# Designing a nanobody against an Ideonella sakaiensis cold-shock protein

The starting design is a nanobody that lies across the strands of its target, a cold-shock protein from Ideonella sakaiensis.

Target: MTMPSDRLVANELQQGTVARLNPGAGFGYVRDAEGRHSYIFVIGRALKHSQARTLTVGKAVRFRVSGQGRVDELVVA

Starting design: QVQLVESGGGLVQAGGSLRLSCAASGFTFSLAIMYWYRQAPGKEREWVAAIDIGDGITRYADSVKGRFTISRDNAKNTVYLQMNSLKPEDTAVYYCNVDVPLRGGDVEEYWGQGTQVTVSA

Predicted structure:
């Protein structure tokens, strides 16, 4: 009998990819690594500290989702 | 089934106002980003305005900034475009557009049928 495994609870940035991007409007979606969900992120507002980088659809990123289900940090991987 | 239905277009004199509506159904409204686009004859479709439905953040193309206002009514699943100080160059078919996150993390784009706005000199 194997020991019970803990579910990984992400207290840190999680892996993802940019799934949708509208650079003119400054909105996009990031898809989590398991491919279960995509989350809204906002360029130039909620992610100001991480906005130094150029994003494209398919780009590997790391991100954090707040308790409100929104991306509060996004960094190019 | 995702549906977007635009209304409120029509003929208006330069300097006038119109309010467009986009009634939405078939997806979780509060988790969406919704957009207005427009297409004039012989031109490519261009982005006009966007709203993050959940937190109300808005964005505008430079050509409409200060004249157009995008808003939403979450109780009615509806997005609006208030167009003031209209100019003949605003003449176009206006489209409502949404990005919808699907199962498996894909995001799919949907368009409404469009509503004609005509601004006479």
């Amino acid at each position: 009998m194997t020991m019970p495994s803990d579910r990984l609870v992400a207290n840190e940035l999680q892996q993802g990819t940019v799934a949708r991007l509208n650079p003119g409007a400054g909105f996009g979606y990031v898809r989590d690594a398991e491919g279960r969900h995509s989350y809204i992120f906002v360029i130039g507002r909620a992610l100001k500290h991480s906005q130094a980088r150029t994003l494209t659809v398919g780009k590997a990123v790391r991100f954090r989702v707040s308790g409100q289900g929104r991306v509060d940090e996004l960094v190019v991987a | 089934q995702v549906q977007l239905v635009e209304s409120g277009g029509g003929l208006v004199q330069a300097g006038g106002s119109l309010r467009l509506s986009c009634a939405a159904s078939g997806f979780t409204f509060s988790l969406a980003i919704m957009y207005w686009y427009r297409q004039a004859p012989g031109k490519e479709r261009e982005w006009v305005a966007a709203i993050d439905i959940g937190d109300g953040i808005t964005r505008y193309a430079d050509s409409v900034k200060g004249r157009f206002t995008i808003s939403r009514d979450n109780a009615k699943n509806t997005v609006y475009l208030q167009m003031n100080s209209l100019k003949p160059e605003d003449t176009a078919v206006y489209y409502c557009n949404v990005d919808v996150p699907l199962r498996g993390g894909d995001v799919e784009e949907y368009w409404g049928q469009g509503t004609q706005v005509t601004v006479s000199a």

Every structure and outcome here is computed, not measured. Numbering runs sequentially along each chain, without an antibody scheme, and residues are the binder's unless marked as the target's.

CDR1 and CDR2 gather around target F27, while CDR3 covers target Y29 and forms salt bridges with target R20 and R31. CDR2 aspartates pair with target R70, and framework Y37 and W47 meet target N22, G24 and A25. Each variant is built on and compared with the incumbent, the best design so far.

## 1. D99->E

Problem: Describe how predicted affinity responds to D99->E in CDR3.

Solution: It holds steady, and the starting design remains the incumbent. Glutamate keeps the salt bridge to target R20 and the backbone hydrogen bond to target Y29, suggesting that either acid suits this site.

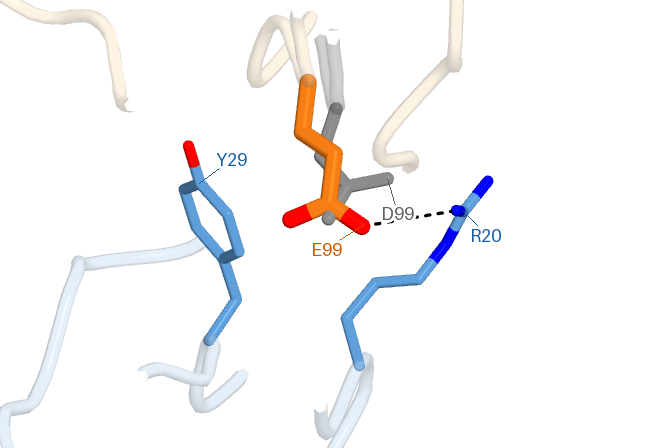
D99->E beside target R20 and Y29, with the old side chain gray, the new one orange and target residues blue. Only one of the repeated predictions is pictured each time, with dashes for its possible hydrogen bonds; only those that persist from model to model count as bonds in the text.

## 2. I57->V

Problem: Explain briefly how I57->V in CDR2 alters modelled binding.

Solution: It erodes modelled binding, so I57 stays. Isoleucine rests against target F27, whereas valine, one carbon smaller, makes no lasting contact and probably cannot reach. The salt bridge from D55 to target R70 also disappears.

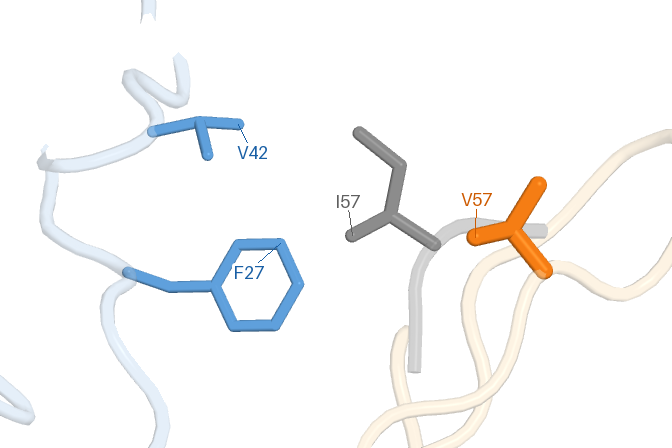
I57->V with target F27 and V42.

## 3. V100->A

Problem: Is predicted binding stronger or weaker with V100->A in CDR3?

Solution: Stronger, and this variant becomes the incumbent. Neither residue holds a contact with the target. Elsewhere, S30 gains a backbone hydrogen bond to target R70 while G105 loses its bond to target G35, a trade that does not clearly explain the gain.

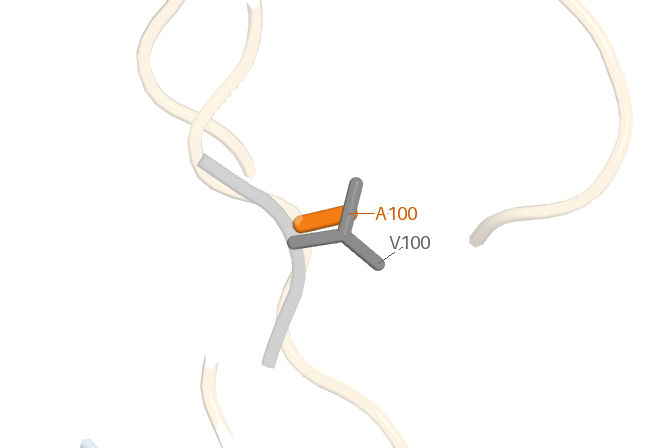
V100->A, with no target residue near enough to draw.

## 4. D99->E

Problem: Tell me what D99->E does to computed affinity now that A100 is present.

Solution: It leaves it about unchanged and is not adopted. Glutamate still touches target R20 and keeps the backbone hydrogen bond to target Y29. It gives up the salt bridge and the packing against the ring at no apparent net cost.

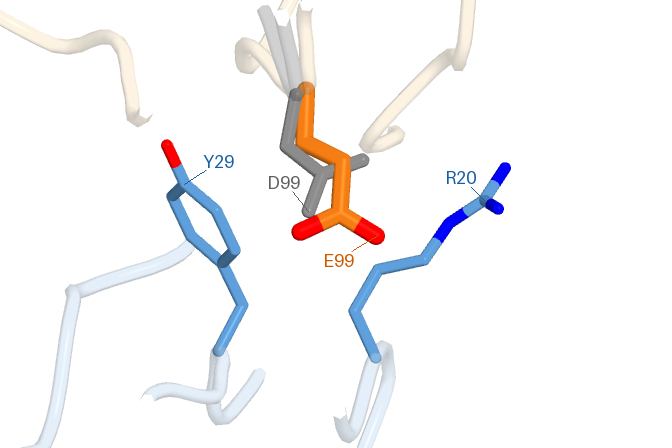
D99->E with target R20 and Y29.

## 5. D52->I/D99->E

Problem: Describe the effect of D52->I/D99->E, in CDR2 and CDR3, on predicted affinity.

Solution: Predicted affinity rises, and both changes carry forward. I52 forfeits the aspartate's salt bridge to target R70 but still lies against target F27 and I40. E99 behaves as in variant 4, where it is neutral alone, which points to I52 as the source of the gain. A hydrocarbon side chain probably suits this nonpolar patch better than a charge that must shed water.

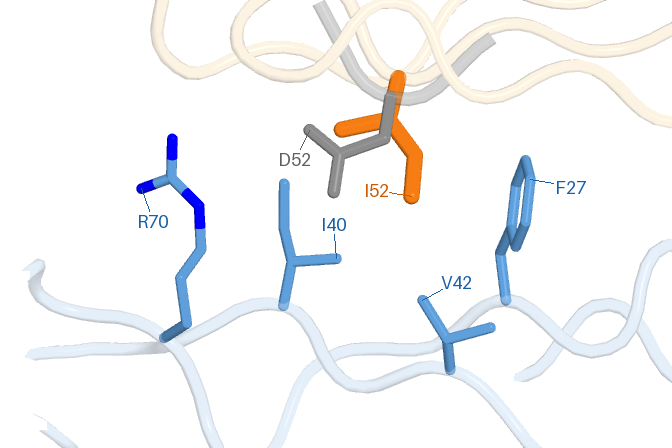
D52->I with target F27, I40, V42 and R70.

## 6. G54->N

Problem: How is G54->N in CDR2 expected to affect binding?

Solution: It leaves predicted binding much as it is, and the incumbent stands. Neither glycine nor asparagine engages the target, so the added amide finds no partner there.

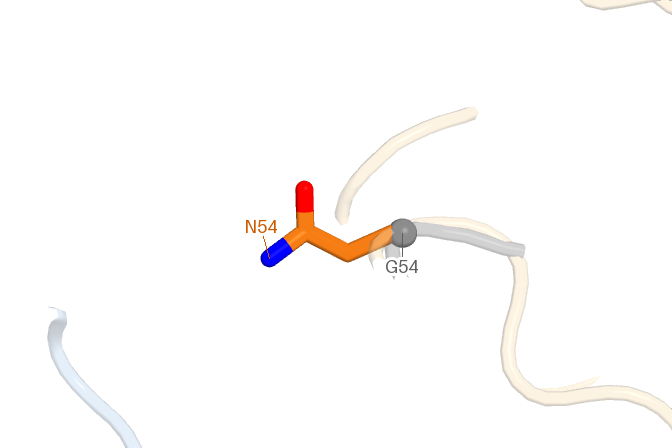
G54->N, with no target residue in drawing range.

## 7. I33->F/G104->K

Problem: Pick the word for modelled binding with I33->F/G104->K, in CDR1 and CDR3: stronger or weaker?

Solution: Much weaker, and both changes are dropped. In the incumbent, I33 nestles among target F27, Y29 and I40, while G104 grazes target G35 and R36. The variant cannot be placed reliably on the target, so its contacts are unknown. The ring may crowd its site, or nearby target arginines may repel the lysine, but the two effects cannot be separated.

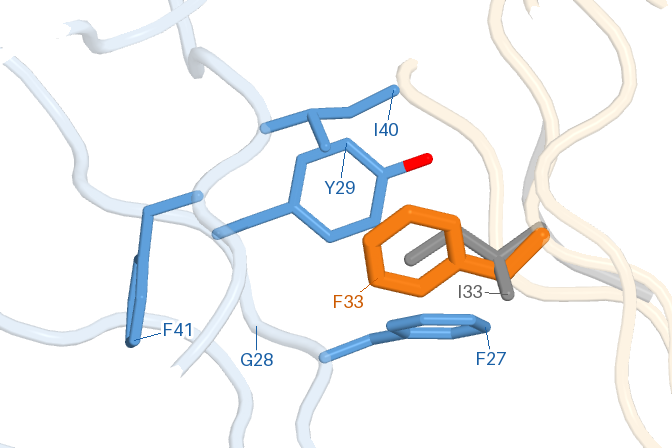
I33->F with target residues including F27, Y29 and I40.

## 8. G104->T

Problem: What does G104->T in CDR3 do to predicted affinity?

Solution: It leaves it about the same, so G104 stays. Threonine only skims target R31, G35 and R36, apparently too lightly to matter. Neighboring G105 loses its backbone hydrogen bond to target R36 without evident penalty.

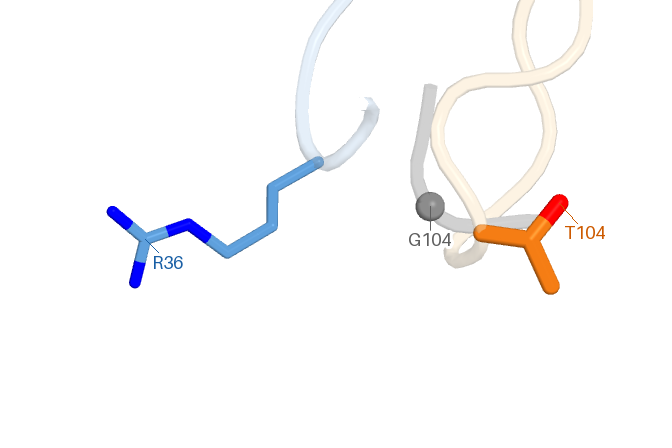
G104->T beside target R36.

## 9. A50->T

Problem: Describe what happens to computed affinity after A50->T in CDR2.

Solution: It falls sharply, and A50 is kept. Both residues press against target F27, but with threonine, Y35 loses contact with target N22. The space is probably too tight for a branched, polar side chain.

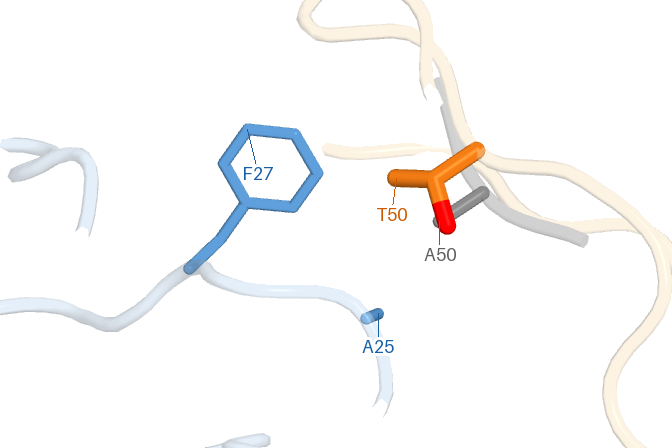
A50->T with target A25 and F27.

## 10. Y35->L/I51->F

Problem: Explain how Y35->L/I51->F, in CDR1 and CDR2, alters predicted binding.

Solution: It erodes it severely, and neither change is kept. Y35 lies against target N22, whereas leucine meets target F27 instead. Position 51 loses its faint touch on that ring, and A50 also parts from it. L31 and I33 lose backbone hydrogen bonds to target Y29, while I57 and R59 gain contacts. This suggests a shifted interface, though neither change can be singled out.

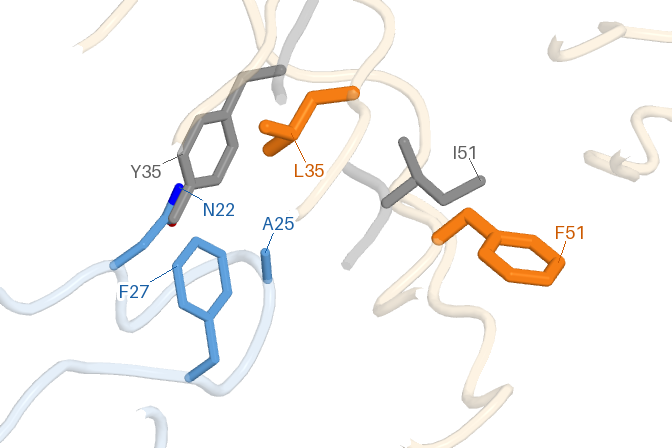
Y35->L/I51->F with target N22, A25 and F27.

## 11. T58->D

Problem: Is the CDR2 variant T58->D predicted to be a stronger or weaker binder?

Solution: Neither; it is about equal, and the incumbent stays. Threonine only brushes target F27 and aspartate makes no stable contact, so the new charge seems to go unused.

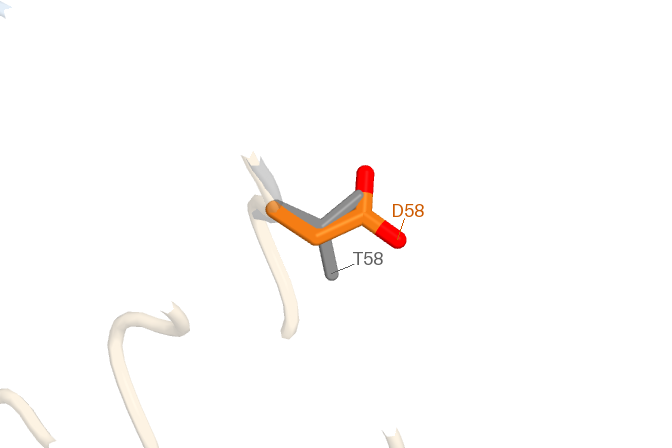
T58->D, with no target residue close enough to show.

## 12. G105->Y

Problem: Tell me what G105->Y in CDR3 does to modelled affinity.

Solution: It leaves it essentially unchanged, and G105 remains. Glycine's backbone forms hydrogen bonds with target G35, R36 and S38, all of which vanish with tyrosine. Those bonds may add little, since water can satisfy the same groups.

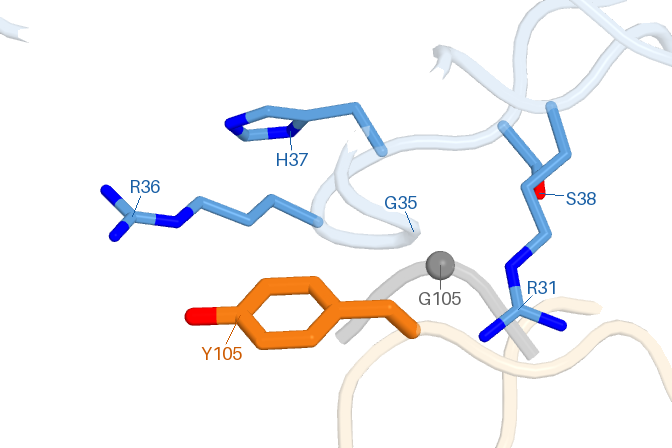
G105->Y with target R31 and G35 through S38.

## 13. L31->N

Problem: Describe how L31->N in CDR1 affects predicted affinity.

Solution: Predicted affinity rises, and N31 joins the incumbent. Leucine offers only a backbone hydrogen bond to target Y29. Asparagine keeps it, adds a hydrogen bond to the backbone of target S38 and settles against target I40. Its amide likely satisfies a polar group that leucine's side chain cannot.

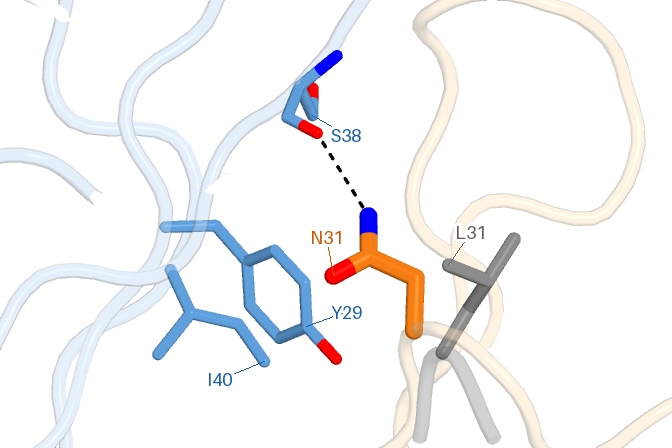
L31->N with target Y29, S38 and I40.

## 14. I57->F

Problem: Briefly, how does I57->F in CDR2 alter computed binding?

Solution: It erodes it, so I57 stays. Phenylalanine keeps isoleucine's contacts with target F27 and R45 and adds target V42, while R59 gains hydrogen bonds to the target backbone. These contacts do not explain the loss, but since valine also fares worse, isoleucine's intermediate size may fit best.

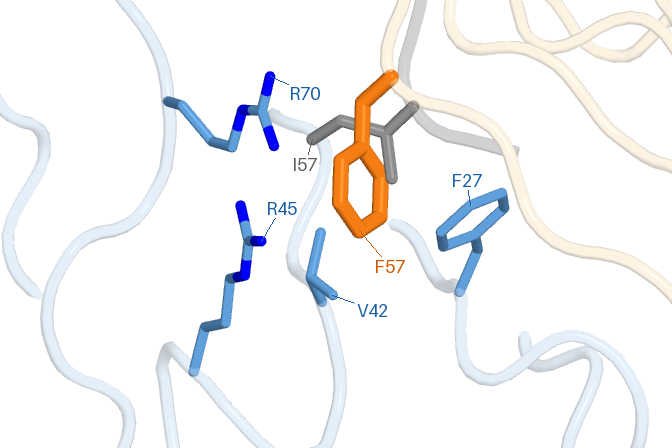
I57->F with target F27, V42, R45 and R70.

## 15. T58->I

Problem: Stronger or weaker: which describes expected binding with T58->I in CDR2?

Solution: Neither, and T58 is retained. The glancing contact with target F27 goes, and N31 gains a hydrogen bond to target R70. Like aspartate, isoleucine seems to sit outside the working interface.

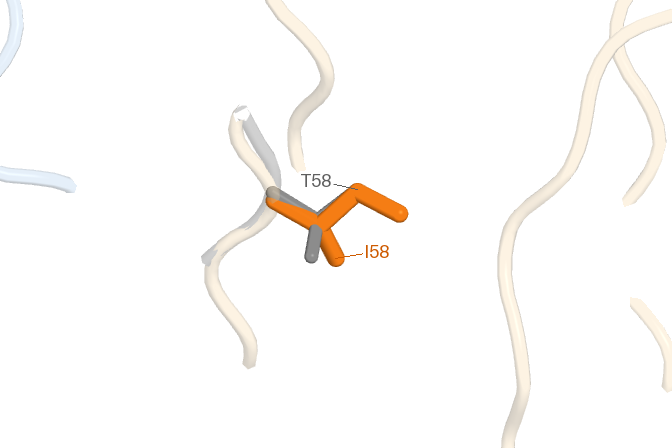
T58->I, with no target residue near enough to appear.

## 16. A32->W/G104->W

Problem: What does A32->W/G104->W, in CDR1 and CDR3, do to predicted affinity?

Solution: It lowers it, and the incumbent stands. Like the small residues they replace, both tryptophans make only marginal contact, W32 with target Y29 and I40, and W104 with target R31, G35 and R36. N31 loses its hydrogen bonds to target Y29 and S38, and G105 its bond to target G35. Bulk at either position may displace the loops.

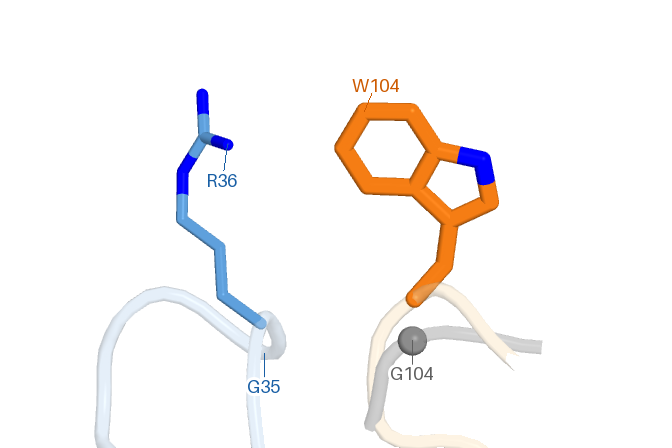
G104->W with target G35 and R36.

## The resulting design

The best design is variant 13, carrying L31->N/D52->I/D99->E/V100->A. It is predicted to bind far better than the start, with a confidently modelled interface.

Final design: QVQLVESGGGLVQAGGSLRLSCAASGFTFSNAIMYWYRQAPGKEREWVAAIIIGDGITRYADSVKGRFTISRDNAKNTVYLQMNSLKPEDTAVYYCNVEAPLRGGDVEEYWGQGTQVTVSA

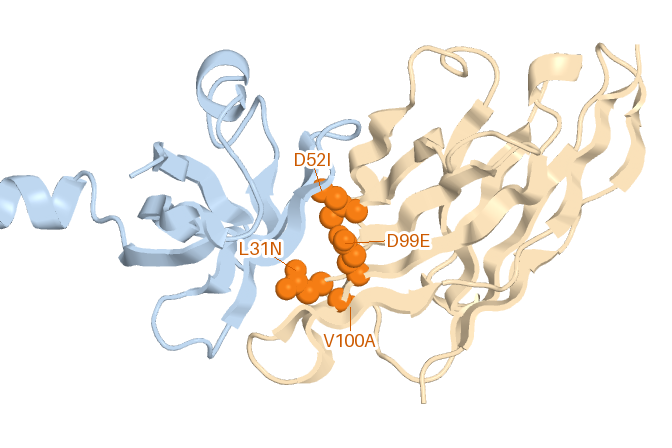
The final complex, with the target pale blue, the binder pale orange and side chains that differ from the start as orange spheres.

## What does this target want from a binder?

The predictions favor closely fitted nonpolar side chains around target F27 and I40: isoleucine at binder positions 33, 52 and 57, and a small alanine at 50. At position 52, that fit appears to be worth more than a salt bridge.

Around this core they favor polar partners, with N31 reaching the backbone of target S38 and either acid at 99 facing target R20. The final model also keeps Y35 and Y37 at target N22, P101 and V107 on target Y29, and D106 paired with target R31, though none is tested alone. Alanine is preferred to valine at 100 for no clear reason.

Positions 54, 58 and 105 tolerate the replacements tried, as 104 does threonine, but gain nothing from them. The predictions argue against threonine at 50, valine or phenylalanine at 57, and the pairs I33->F/G104->K, Y35->L/I51->F and A32->W/G104->W. No variant that introduces an aromatic ring improves predicted binding, so fit appears to matter more than bulk.